User: The target is a bacterial PEBP family protein.

Target sequence: MRPYLLPIITSSFVAFTTLPLGAATFTVESEQFQPGETMPQSIIYQGFGCKGDNMSPQLSWHNAPKGTKSYVVTLFDPDAPTGVGWWHWIVFNIPATIEGLALDAGSSPKLPPGSIQGYTDFGTQGYGGACPPLGDKPHNYILSVYALDVAQIPADQTTTGAKLAFLIKDHILAKATITTKYGR

Starting binder: DEIEEMIEFLEDMKKVAKNRPIMLKLLYFMRSYIKAIKKLTKKSKKVAKAFKKFIKEFAKVEKKLKKDEEVSEEELEEFIEAMEDLIEALKELQ

Backbone model:
Amino acid sequence: MRPYLLPIITSSFVAFTTLPLGAATFTVESEQFQPGETMPQSIIYQGFGCKGDNMSPQLSWHNAPKGTKSYVVTLFDPDAPTGVGWWHWIVFNIPATIEGLALDAGSSPKLPPGSIQGYTDFGTQGYGGACPPLGDKPHNYILSVYALDVAQIPADQTTTGAKLAFLIKDHILAKATITTKYGR
Amino acid sequence: DEIEEMIEFLEDMKKVAKNRPIMLKLLYFMRSYIKAIKKLTKKSKKVAKAFKKFIKEFAKVEKKLKKDEEVSEEELEEFIEAMEDLIEALKELQ
Repeated sequence: MRPYLLPIITSSFVAFTTLPLGAATFTVESEQFQPGETMPQSIIYQGFGCKGDNMSPQLSWHNAPKGTKSYVVTLFDPDAPTGVGWWHWIVFNIPATIEGLALDAGSSPKLPPGSIQGYTDFGTQGYGGACPPLGDKPHNYILSVYALDVAQIPADQTTTGAKLAFLIKDHILAKATITTKYGR
Repeated sequence: DEIEEMIEFLEDMKKVAKNRPIMLKLLYFMRSYIKAIKKLTKKSKKVAKAFKKFIKEFAKVEKKLKKDEEVSEEELEEFIEAMEDLIEALKELQ
């Protein structure tokens, strides 16, 4: 005869340690390429022997941090043999409500209202696709989206990539990147 | 066709030759094309002659741009003419 053990329901206060859920990662994707893929003809430069269509890539970005007030989009080649790389595209003051850019958005007026394009290192405003020197190893073309804690950068359409990088460095909440490669 | 790409690079360089900020940034790109064109000097006396003139005029412009000095209109015209002569020689090689 074993005595019946009444389960003592100890009301264990399971302390729910509400660990903050990590924010989802800020990411960017393009319809034109997957990460590390060769740049398609649509987004390659037209000029200096390059025969691309010079269209800025379609972009979608996701999971911007709380407090994002604007975005910056850049395309930068760190492998250009200039000692300082090559700025292919800079777009700033993109409204916080915008989560992507259409294909060929660099051909104004397709940018979201309020957005400003600066100078490429080709000396033109807008988008300038890849055109690495003939015979180089494939260059890395780094597409970046920056989520900023300010609504506007106090700059205009004469802004260079180096100037923009300096102006935003203390305002970056998050950065998403995707890299495409091109050589010829 | 690599020769065609060299020609198109030089044609577009002529269009921007008077834009000093662009020329300064393109100097390193020009050096890569100089290496490629130099290999062709063994295949054509006309390319070799045009290349020699081009290198002389390029060196003058490069030196001034690196020193932040003004390139005269005459120096730019001589450089553009040297590029035209080199383009013509490369077209005949095609």

Expert: All structures and binding effects discussed here are computed predictions, not experimental findings.

User: Is binding to the target preserved in the binder's D12E variant?

Expert: No, predicted binding is reduced. D12, on helix 1, lies against the target's F48 and hydrogen bonds to its backbone. Glutamate keeps the charge, but the variant has no reliable bound pose. Its extra methylene may push the carboxylate out of position.

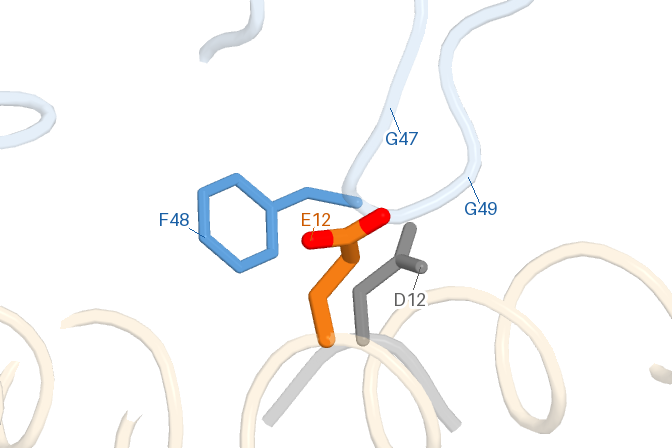
D12E is shown with the old side chain gray, the new one orange, and target residues G47, F48 and G49 blue. Dashes in these pictures mark polar contacts in a single prediction; the text goes by what most predictions agree on, which may be fewer bonds.

User: True or false: compared with the starting design, Y33F changes binding very little.

Expert: False; modelled binding deteriorates. Y33, on helix 2, touches the target's L134 and hydrogen bonds to its R184. Phenylalanine keeps the ring but lacks the hydroxyl, and the docking becomes uncertain, which suggests that the polar contact matters.

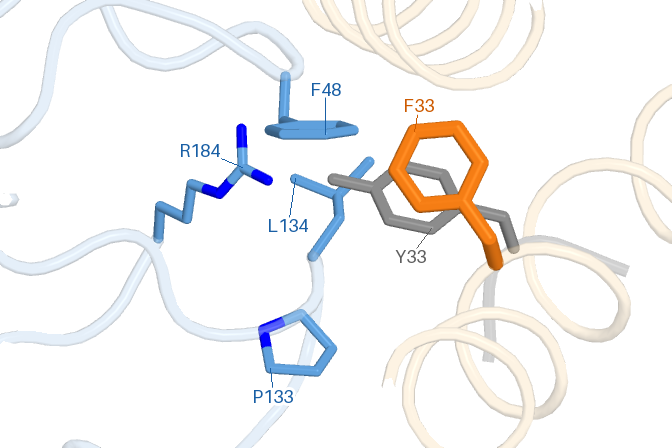
Y33F is shown near target residues P133, L134 and R184.

User: For binding, is the Y28L variant an upgrade or a downgrade?

Expert: A predicted downgrade. Y28, on helix 2, rests against the target's loop residues P81 and T82. Branched leucine may fit there less well than a flat ring, though its contacts cannot be assigned with confidence.

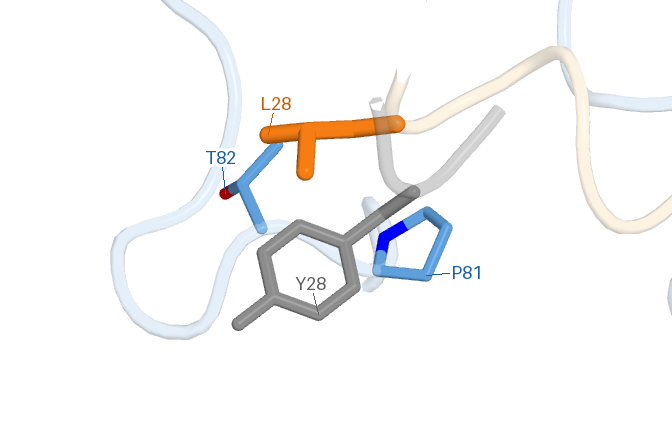
Y28L is shown beside target residues P81 and T82.

User: Does binding hold up with F9W?

Expert: No, it is expected to weaken. F9, on helix 1, meets the target's F48, as do binder residues M13, V16 and L26. With tryptophan no dependable pose emerges, perhaps because the larger ring crowds this hydrophobic cluster.

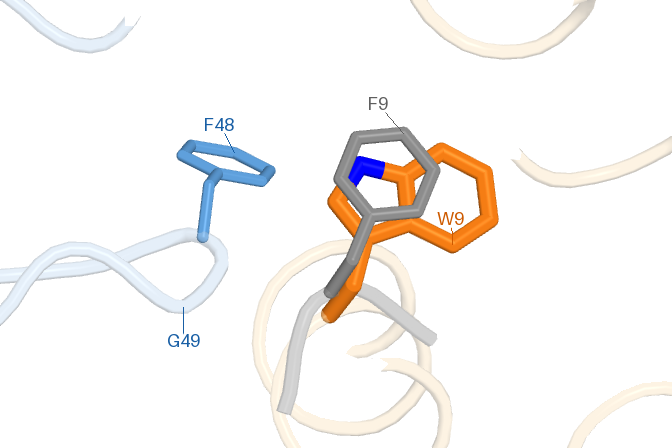
F9W is shown with target residues F48 and G49.

User: True or false: D12W makes little difference to binding.

Expert: False; computed binding worsens, and the binder's placement is unclear. Tryptophan offers more surface but removes the carboxylate that bonds to the backbone of target F48. Together with D12E, this suggests a need for a short polar side chain.

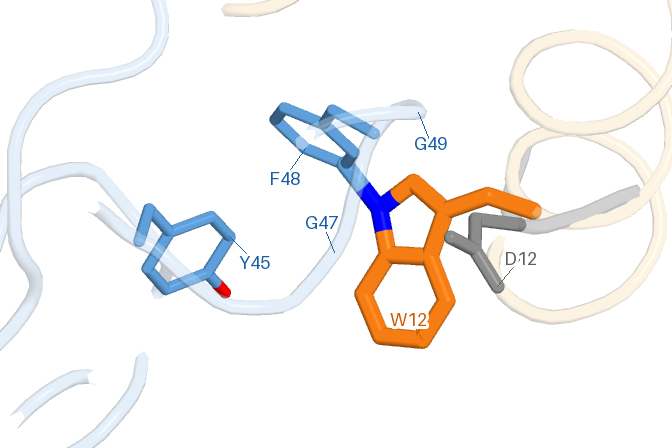
D12W is shown near target residues Y45, G47, F48 and G49.

User: Is E5A an upgrade or a downgrade?

Expert: A downgrade in predicted binding. E5, on helix 1, forms a salt bridge with the target's R184. Alanine cannot supply that charge pairing, which may be why the variant finds no convincing pose.

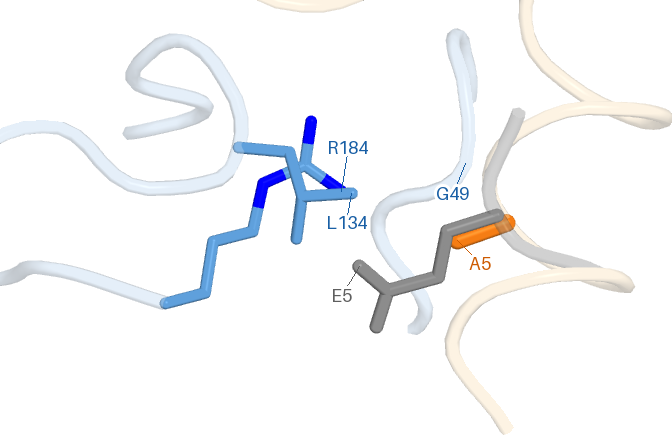
E5A is shown with target residues G49, L134 and R184.

User: Is binding preserved with E5K?

Expert: No, it is predicted to fall, leaving the bound arrangement in doubt. Lysine replaces the acidic partner of target R184 with a like charge. Both mutations here point to the value of the salt bridge.

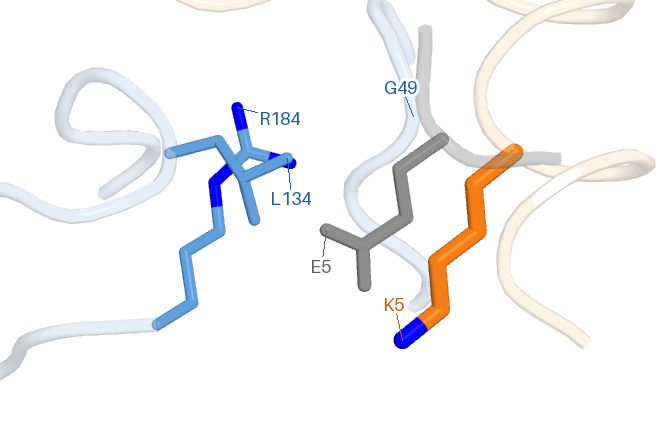
E5K is shown with target residues G49, L134 and R184.

User: True or false: Y28K leaves binding much as it is.

Expert: False; modelled binding declines, with no trustworthy pose. Lysine trades the ring lying on target P81 and T82 for a flexible, charged chain, probably a poor match for that uncharged patch. The starting sequence remains the best design so far.

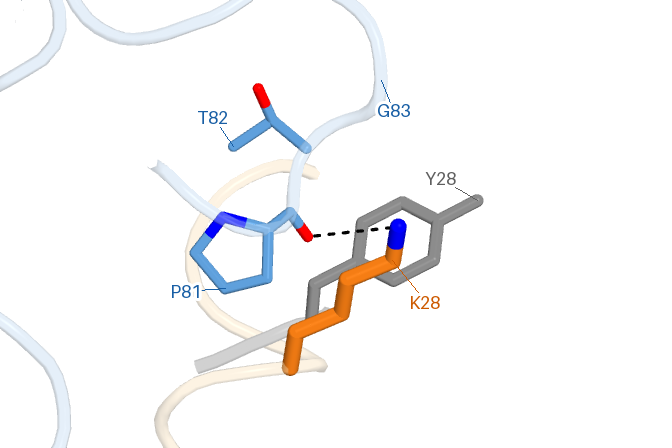
Y28K is shown beside target residues P81, T82 and G83.

User: Is Y28G an upgrade or a downgrade?

Expert: A predicted upgrade. Glycine gives up the ring's packing and only grazes the target's P81. Elsewhere, binder I22 loses contact with target G123, while binder Y33 gains packing against target P133 and a hydrogen bond to the backbone of L134. Glycine usually destabilizes helices, but removing the bulk may let helix 2 settle more favorably. Y28G is carried forward.

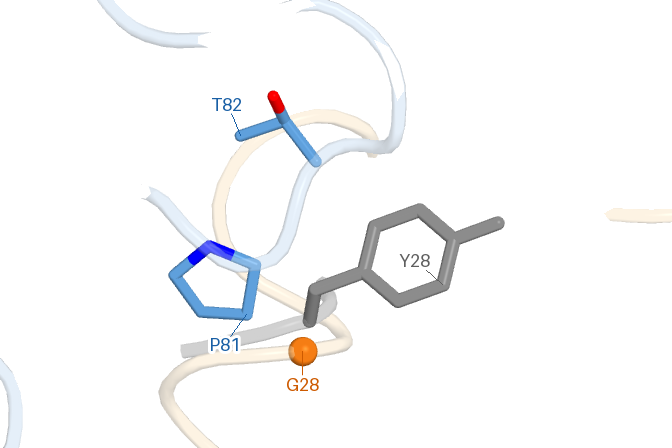
Y28G is shown beside target residues P81 and T82.

User: Is binding preserved when Y33E is added?

Expert: Preserved and greatly improved, according to the prediction. The tyrosine ring's packing on target P133 and L134 goes, but glutamate keeps the hydrogen bond to the L134 backbone and turns the hydrogen bond with target R184 into a salt bridge. As Y33F suggests on the earlier background, polar bonding seems to matter more here than the ring. Y28G+Y33E is the best design so far.

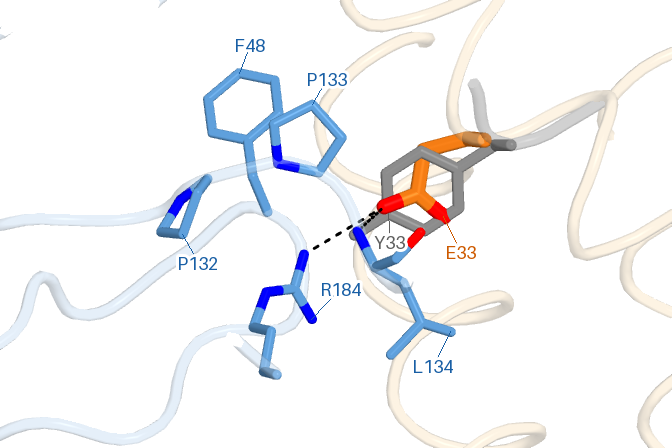
Y33E is shown near target residues P133, L134 and R184.

User: True or false: compared with the best design so far, S32H changes binding very little.

Expert: False; computed binding improves. S32, on helix 2, touches only P133 on the target. Histidine keeps that contact, reaches target P81 and D136, and hydrogen bonds to D136. Its polar ring plausibly spans a gap that serine is too short to fill. S32H joins the retained mutations.

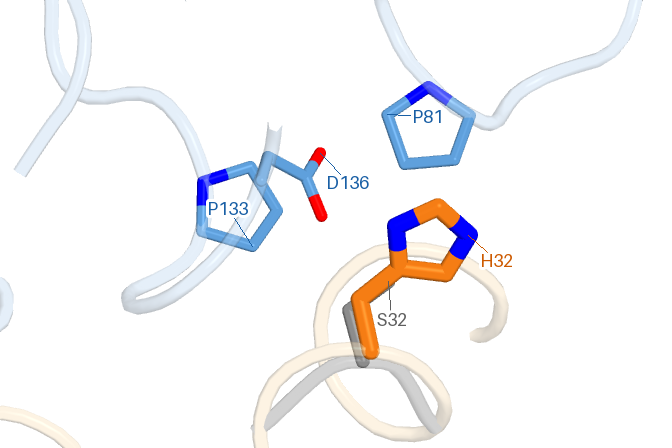
S32H is shown with target residues P81, P133 and D136.

User: Is F29Q an upgrade or a downgrade?

Expert: A large downgrade in expected binding. In the best design so far, F29 on helix 2 nestles among the target's A80, P81, T82, W86 and P133. The glutamine variant cannot be placed reliably, probably because a flexible amide is a poor substitute for a ring in this mostly nonpolar site.

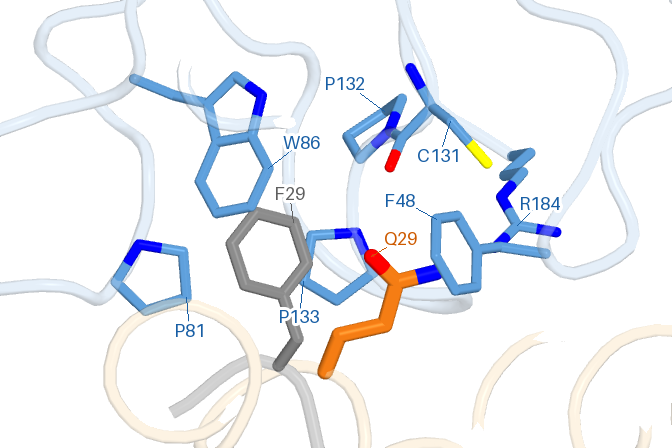
F29Q is shown among target residues P81, W86 and P133.

User: Is binding preserved with F29Y?

Expert: Yes, predicted binding is essentially preserved. Tyrosine touches the same target residues as phenylalanine, supporting the idea that the aromatic ring is what counts. Its hydroxyl brings no evident gain, and F29 stays.

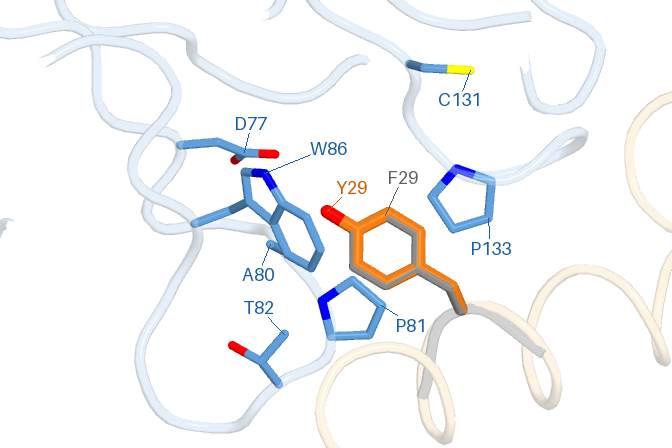
F29Y is shown among target residues A80, P81, T82, W86 and P133.

User: True or false: F9L has little effect on binding.

Expert: False; modelled binding deteriorates sharply, and the pose becomes uncertain. Leucine is hydrophobic but lacks the aromatic ring that F9 presents to target F48. Since tryptophan also fares worse, both size and shape seem to matter.

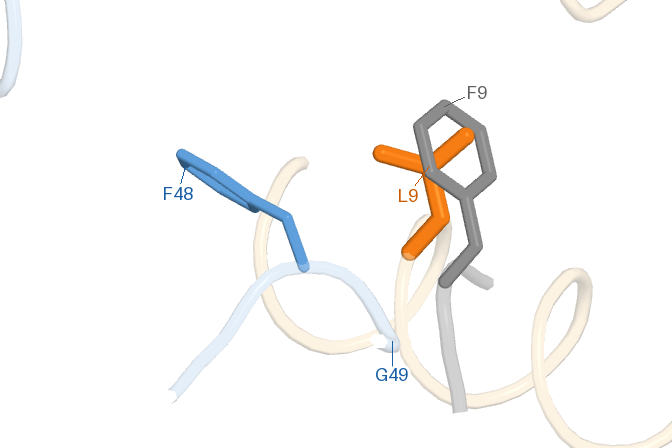
F9L is shown with target residues F48 and G49.

User: Is E8D an upgrade or a downgrade?

Expert: Neither; it is predicted to be a sideways move. E8, on helix 1, forms a salt bridge with the target's K51, and aspartate keeps it. The flexible lysine can presumably accommodate the shorter acid. E8 is retained.

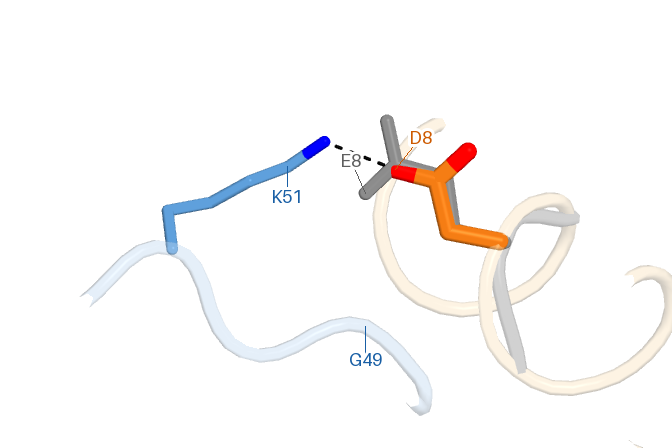
E8D is shown near target residues G49 and K51.

User: Is binding preserved in the G28M variant?

Expert: No, computed binding is greatly reduced. Where glycine just brushes target P81, methionine presses against T82, and binder K25 loses its hydrogen bond to the backbone of target D121. Restoring bulk may displace helix 2, costing more than the new contact gains. G28 stays.

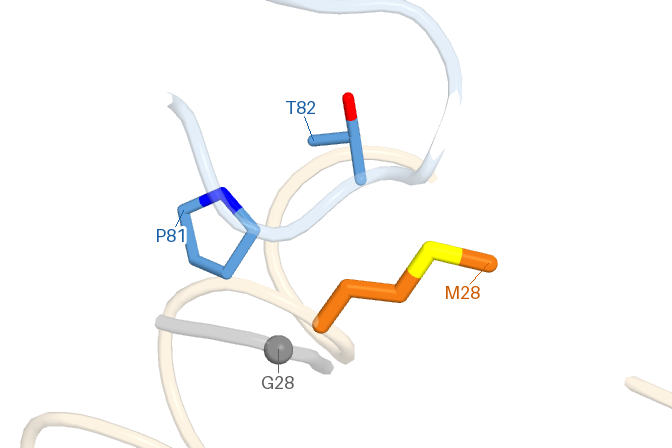
G28M is shown beside target residues P81 and T82.

User: Which design is best overall?

Expert: Y28G+Y33E+S32H, with far better predicted binding than the start and a confidently modelled interface.

Final sequence: DEIEEMIEFLEDMKKVAKNRPIMLKLLGFMRHEIKAIKKLTKKSKKVAKAFKKFIKEFAKVEKKLKKDEEVSEEELEEFIEAMEDLIEALKELQ

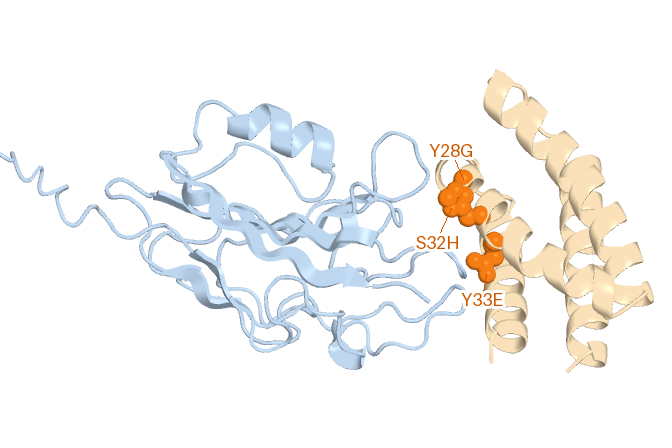
The final complex is shown with the target pale blue, the binder pale orange, and the side chains changed by Y28G+Y33E+S32H as orange spheres.

User: What does this target want from a binder?

Expert: The predictions favor nonpolar packing flanked by charge pairs, on a site made mostly of loops. On helix 1, they favor phenylalanine at 9 and aspartate at 12 against target F48, glutamate at 5 for target R184, and either acid at 8 for target K51.

On helix 2, they favor glycine at 28, phenylalanine or tyrosine at 29 by target W86, histidine at 32 reaching target D136, and glutamate at 33 for the target's R184 and L134 backbone. Binder K25 also pairs with target D121, and binder M13, V16 and L26 help surround F48, though no variant tests these positions.

The predictions argue against removing or reversing the charge at 5, resizing 9 or 12, putting a large side chain at 28, losing the ring at 29, or leaving 33 without a polar group.